The target was a DUF6883 domain-containing protein from unclassified Cyanobacteriota.

Target sequence: MRIPVGADIPQEKLTHYLLLPKARNDKSKFLAQAGFTQEHPDALRLAIVSLTQSTETVEDGNNEYGVFYRIEGTLQGINGRNLAVIIIWIRWDVDNSFHFVTLKPQREPRT

Starting minibinder sequence: MIKLSREQIERYLEEDPSKLIAAFAFELYKANGGKEGPKPHYLFEGMLDEYAGASIETIVEALMEFLKELQ

Here is the predicted structure of the unmutated complex.
Amino acid sequence: MRIPVGADIPQEKLTHYLLLPKARNDKSKFLAQAGFTQEHPDALRLAIVSLTQSTETVEDGNNEYGVFYRIEGTLQGINGRNLAVIIIWIRWDVDNSFHFVTLKPQREPRT
Amino acid sequence: MIKLSREQIERYLEEDPSKLIAAFAFELYKANGGKEGPKPHYLFEGMLDEYAGASIETIVEALMEFLKELQ
Repeated sequence: MRIPVGADIPQEKLTHYLLLPKARNDKSKFLAQAGFTQEHPDALRLAIVSLTQSTETVEDGNNEYGVFYRIEGTLQGINGRNLAVIIIWIRWDVDNSFHFVTLKPQREPRT
Repeated sequence: MIKLSREQIERYLEEDPSKLIAAFAFELYKANGGKEGPKPHYLFEGMLDEYAGASIETIVEALMEFLKELQ
């Protein structure tokens, strides 16, 4: 199964979490290797959407809020570099809508 | 009001922190009347990163304090 077009990725998850420089567990430095910056969050949003639309999901359990879906794949950067990532989505039971949860690097990326 | 119990937080942290992130986002969305909430809900995920490596008890106490300040 694939996540449908129009699934929700809140802008603030991109600008205020993923692309925000932090002292610890700084995902923004990882994403910057592929050219993604806080000033242009739409590039990251489009890369997430593109990977999501091209990849079959793995159902990764559920809780009282909905069903989780995991995507393992390669996030295409804007500078010719690619990143090995895991993307987590949830389908809310209340209305069956899909929502972006988080993105994280795979532990041992290999080219 | 955000309805996340200490027991839910402990359970999700042991299972998969991504599930806790999703739970908080949904409860905040509900508390805002089914609308996108204020910016502070995204700081929750950042707090989990700052406490990476801390004990479950320490993380739970920090998150419970954050939830009190939101409400």

None of these binders was made or tested, so all structures and binding effects are predictions.

## Mutant 1

As a result of E45L+E50A, predicted affinity was essentially neither gained nor lost. In binder helix 3, L45 still touched target Y17 but gave up a salt bridge to K13 and a hydrogen bond to T102. A new hydrogen bond from the A50 backbone to target R24 may have helped compensate. The starting design remained the reference.

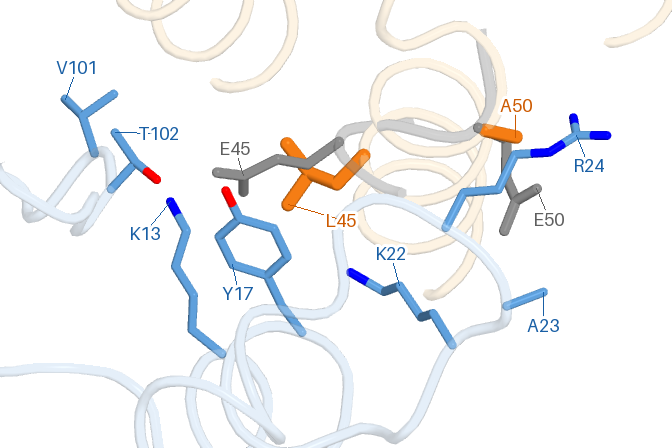
E45L+E50A near target K13, Y17 and R24, with old side chains gray, new ones orange and target residues blue. Dashes in these pictures mark polar contacts in a single prediction; a bond that most other predictions lack is treated as absent in the text.

## Mutant 2

Upon Y12L+Y42I, the complex was predicted to form far less readily. In helix 1, Y12 had rested against target N63 and Y65 and hydrogen-bonded to E64, while Y42 in helix 3 had met target E12. Smaller aliphatic side chains perhaps covered these surfaces poorly, but no reliable pose emerged.

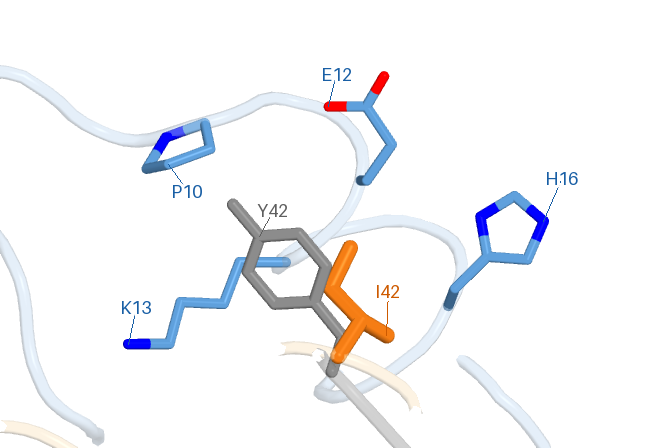
Y42I beside target P10, E12, K13 and H16.

## Mutant 3

With D16N+Y29F, the modelled association seemed to deteriorate. The loop mutation D16N removed a negative charge near target D60, while Y29F in helix 2 removed the hydroxyl from a ring touching target W92. The mutant's placement was uncertain, and the old contacts did not explain the loss.

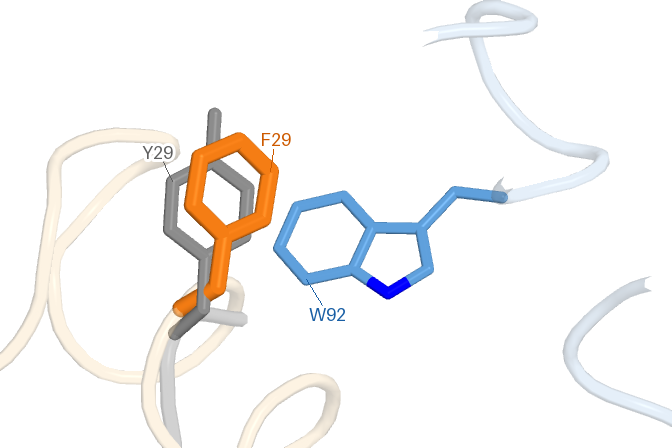
Y29F beside target W92.

## Mutant 4

For Y12F+Y29W, the predicted binding verdict was favorable. F12 lost the hydrogen bond to target E64 but lay against N63, E64 and Y65. W29 offered target W92 a larger ring, possibly improving their fit. Salt bridges also appeared from binder D16 to target K104 and from binder D49 to target K27. Both mutations entered the reference.

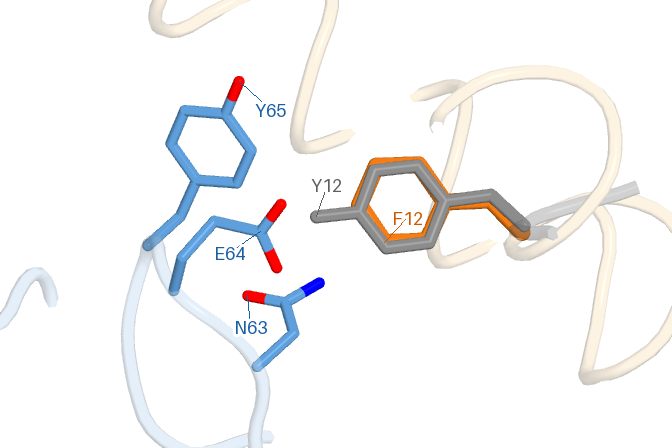
Y12F beside target N63, E64 and Y65.

## Mutant 5

F26M+Y42H+E45L+G46F rendered the binder far less sticky in the prediction, leaving no dependable pose. F26 in helix 2 had contacted target Y65, W92 and V94, while binder Y42 and E45 had both met target K13 and Y17. Losing the F26 ring or adding bulk at G46, near target Y17, could have hurt, but the four effects were inseparable.

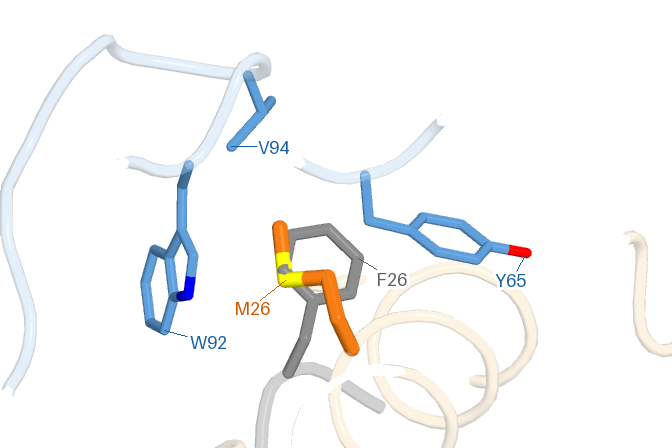
F26M among target Y65, W92 and V94.

## Mutant 6

As a result of F26V+E45N, much predicted affinity was lost, and the binder could not be placed reliably. Valine was probably too short to span the target patch of Y65, W92 and V94, and neutral asparagine could not preserve the salt bridge to target K13.

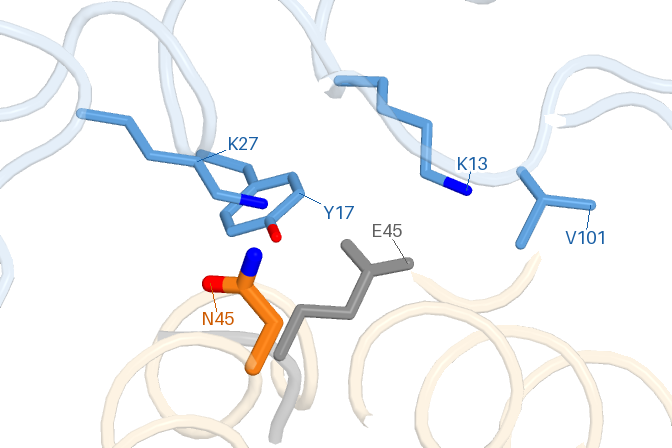
E45N laid onto the reference pose, near target K13 and Y17.

## Mutant 7

With E27R+D49E, the computed association seemed to deteriorate sharply. E27 in helix 2 had hydrogen-bonded to target Y65, and D49 in helix 3 had linked target Y17, N25 and K27. Reversing one charge or lengthening the other side chain may have broken these geometry-sensitive bonds, though the new arrangement was unresolved.

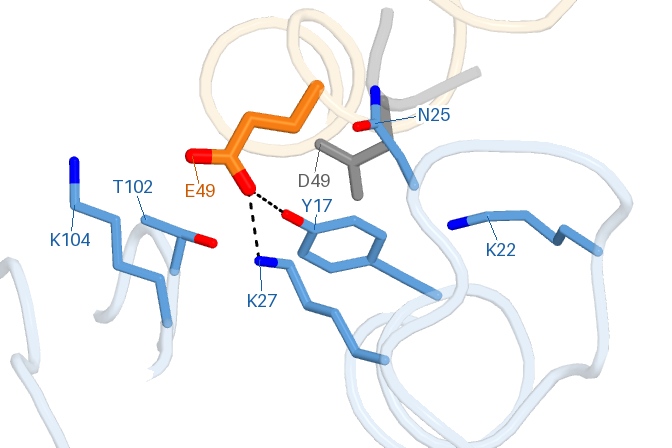
D49E near target Y17, N25 and K27.

## Mutant 8

For A23I+Y51H, the predicted verdict was strongly unfavorable, with no trustworthy pose. A23 in helix 2 had sat against target Y65, whereas Y51 in helix 3 had no lasting target contact. Crowding by isoleucine was plausible, though Y51H might have disturbed the binder itself.

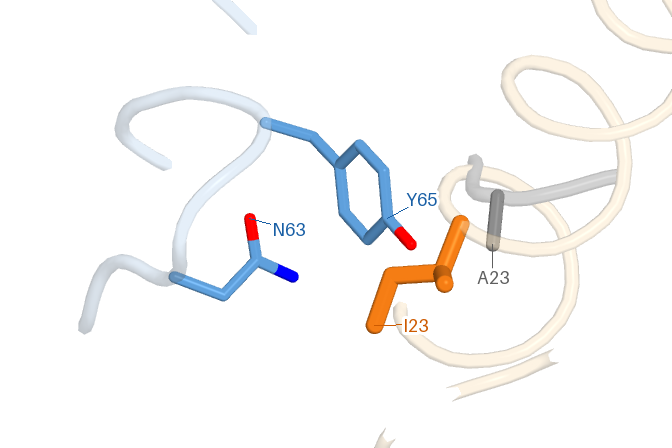
A23I beside target N63 and Y65.

## Mutant 9

A23I+K39L made the modelled binder much less sticky toward the target. K39 in helix 3 had touched target H16, and the new contacts could not be established. A second large loss involving A23I suggested, without isolating it, that target Y65 left little room there.

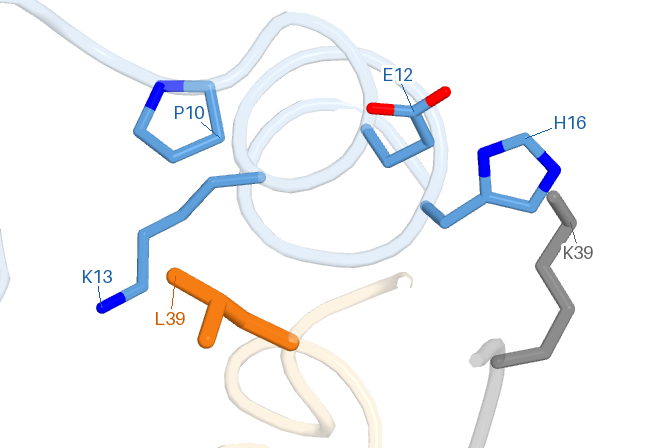
K39L laid onto the reference pose, near target E12 and H16.

## Mutant 10

F26V+E45S cost a great deal of predicted affinity and left the binding mode uncertain. Serine could not retain the salt bridge to target K13. However, mutant 1 had tolerated losing that bridge, while every mutant lacking F26 fared far worse, making the missing ring the likelier cause.

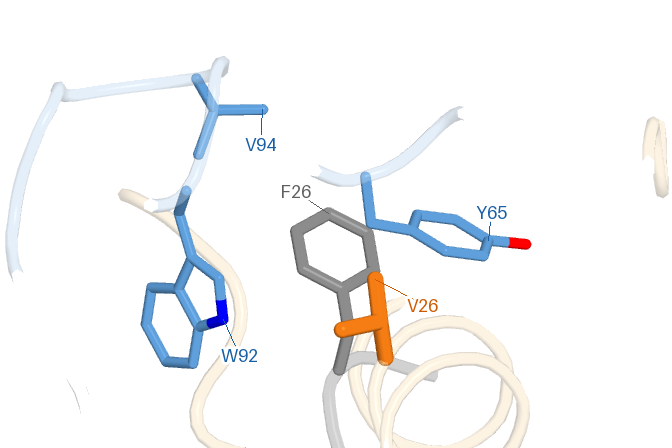
F26V among target Y65, W92 and V94.

## Mutant 11

Upon K19R+I21M+A25Q+A52E, the complex was predicted to form more readily. In helix 2, R19 kept lysine's contact with target F68 and added a salt bridge to D60 and a hydrogen bond to its backbone, as suits arginine's multiple donors. M21 exchanged target V101 for Y17 and T102. Q25 hydrogen-bonded to target K13 and the F100 backbone, where alanine had made no steady contact.

In a binder loop, A52 had only grazed target N25, whereas E52 hydrogen-bonded to it and paired with target R107. The added polar contacts plausibly contributed together, and all four mutations entered the reference.

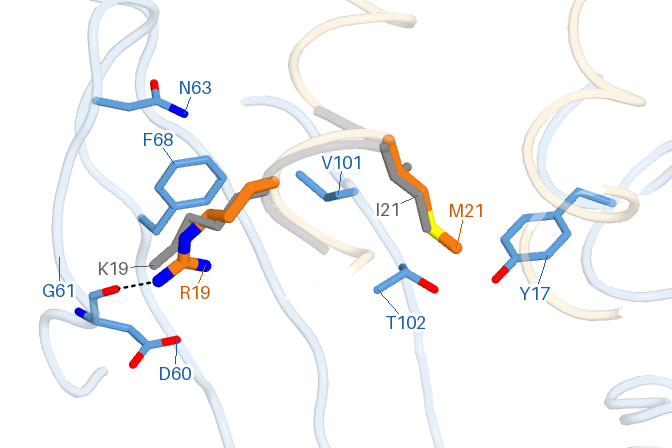
K19R+I21M near target Y17, D60, F68 and T102.

## Mutant 12

With Q8H+R19E, the predicted association seemed to weaken. In helix 1, H8 lost glutamine's hydrogen bonds to target E64 and Y65. E19 still touched target F68 but lost both bonds to D60, consistent with an acid suiting this acidic site poorly.

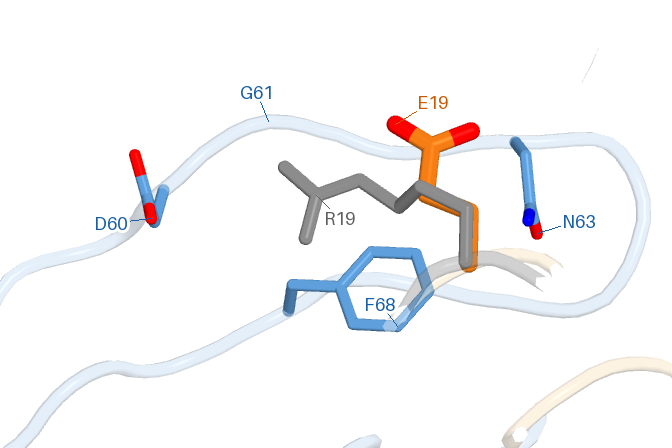
R19E near target D60 and F68.

## Mutant 13

For E45F+E50L, the computed verdict was favorable. F45 traded the salt bridge for packing against target K13 and stayed against Y17; a broad ring may suit lysine's hydrocarbon stem and the nearby tyrosine. L50 retained its contacts with target R24 but lost those with K22 and A23. Neither mutation was isolated, and both entered the reference.

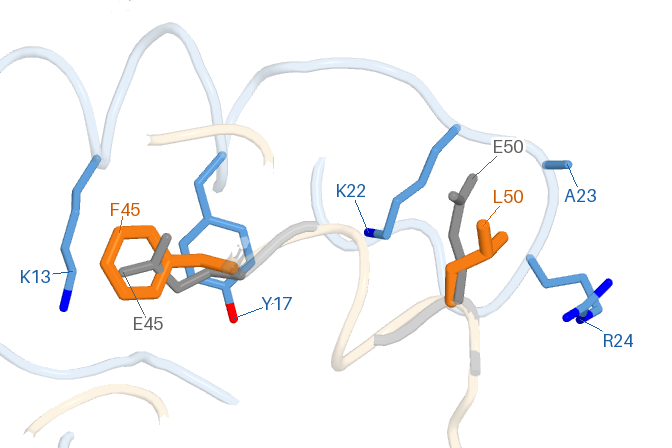
E45F+E50L near target K13, Y17, K22 and R24.

## Mutant 14

R11Y+E36D left the binder far less sticky in the prediction, without a credible pose. R11Y removed the charge that had paired helix 1 with target E64. The shorter loop residue D36 remained acidic like nearby target E12 and may have lost glutamate's hydrogen bond to the target Q11 backbone.

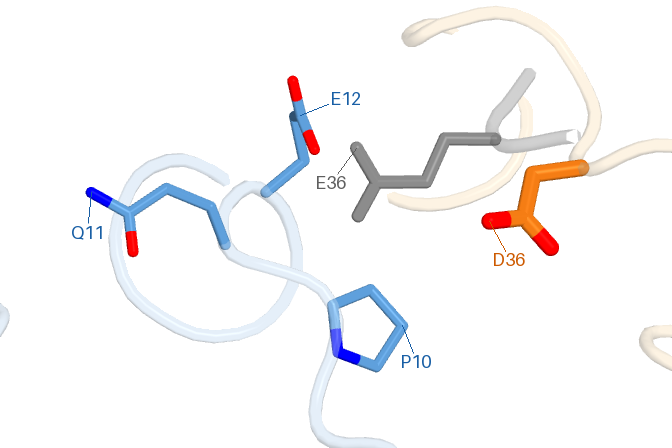
E36D beside target P10, Q11 and E12.

## Mutant 15

As a result of F12W+E36R, predicted affinity was lost. R36 formed salt bridges with target D8 and E12, although it also approached the positive target R45. W12 kept only target Y65 of phenylalanine's three partners, and binder R19 lost its salt bridge to target D60. The bulkier ring may have outweighed the new charge pairs.

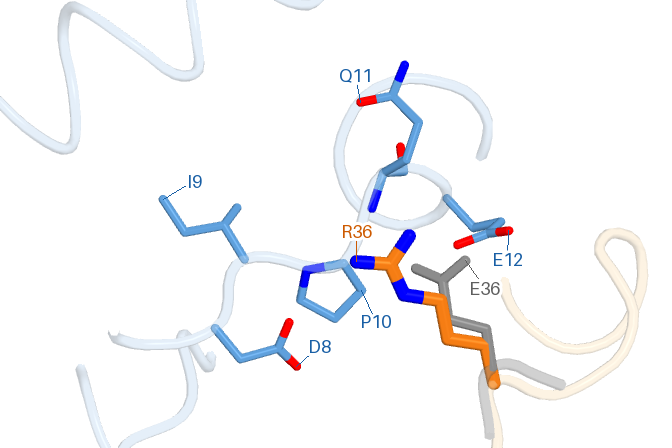
E36R near target D8, P10 and E12.

## Mutant 16

Upon E36R+L50E, the complex was predicted to form more readily. R36 gave up the hydrogen bond to target Q11 but removed a like charge near E12, paired with D8 and lay against P10. Restoring binder E50 recovered contacts with target K22 and A23. Both mutations were kept, and the result pointed toward F12W as the liability in mutant 15.

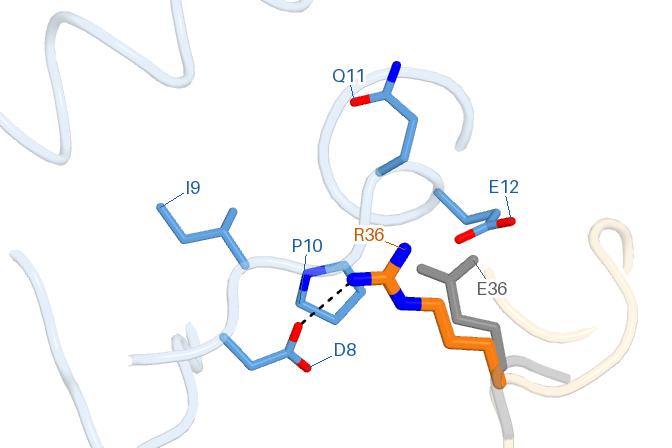
E36R beside target D8, P10, Q11 and E12.

## What the predictions favored

Mutant 16 was the best design overall, with far better predicted binding than the start. It carried Y12F+K19R+I21M+A25Q+Y29W+E36R+E45F+A52E.

Final sequence: MIKLSREQIERFLEEDPSRLMAAFQFELWKANGGKRGPKPHYLFFGMLDEYEGASIETIVEALMEFLKELQ

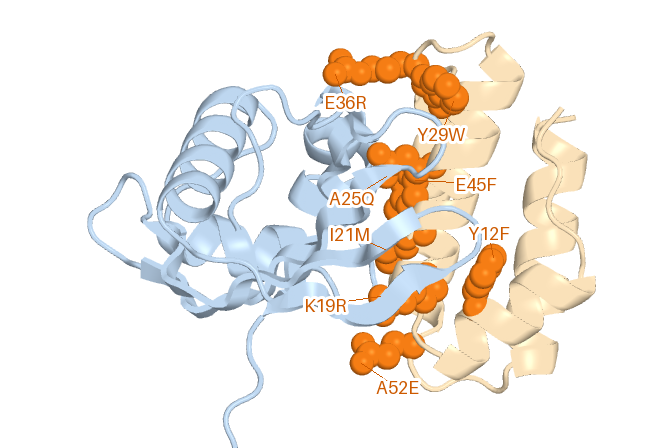
The final complex, with the target pale blue, the binder pale orange and side chains that differ from the start as orange spheres.

The predictions favored aromatic binder residues across the interface: F26 against target Y65, W92 and V94, W29 against target W92, F12 along target N63 to Y65, and Y42 and F45 around target K13. Binder position 23 appeared to need a small side chain.

Around these, they favored complementary charges, pairing binder R11, R19, R36 and D49 with target E64, D60, D8 and K27, respectively. Binder Q8, Q25, E27, E50 and E52 supplied hydrogen bonds.

They disfavored mutants that removed the binder's F26 ring, enlarged A23, put leucine or tryptophan at position 12, or disturbed the polar contacts of Q8, R11, R19, E27 or D49. Because mutations always came in groups, each single-position preference remained an inference.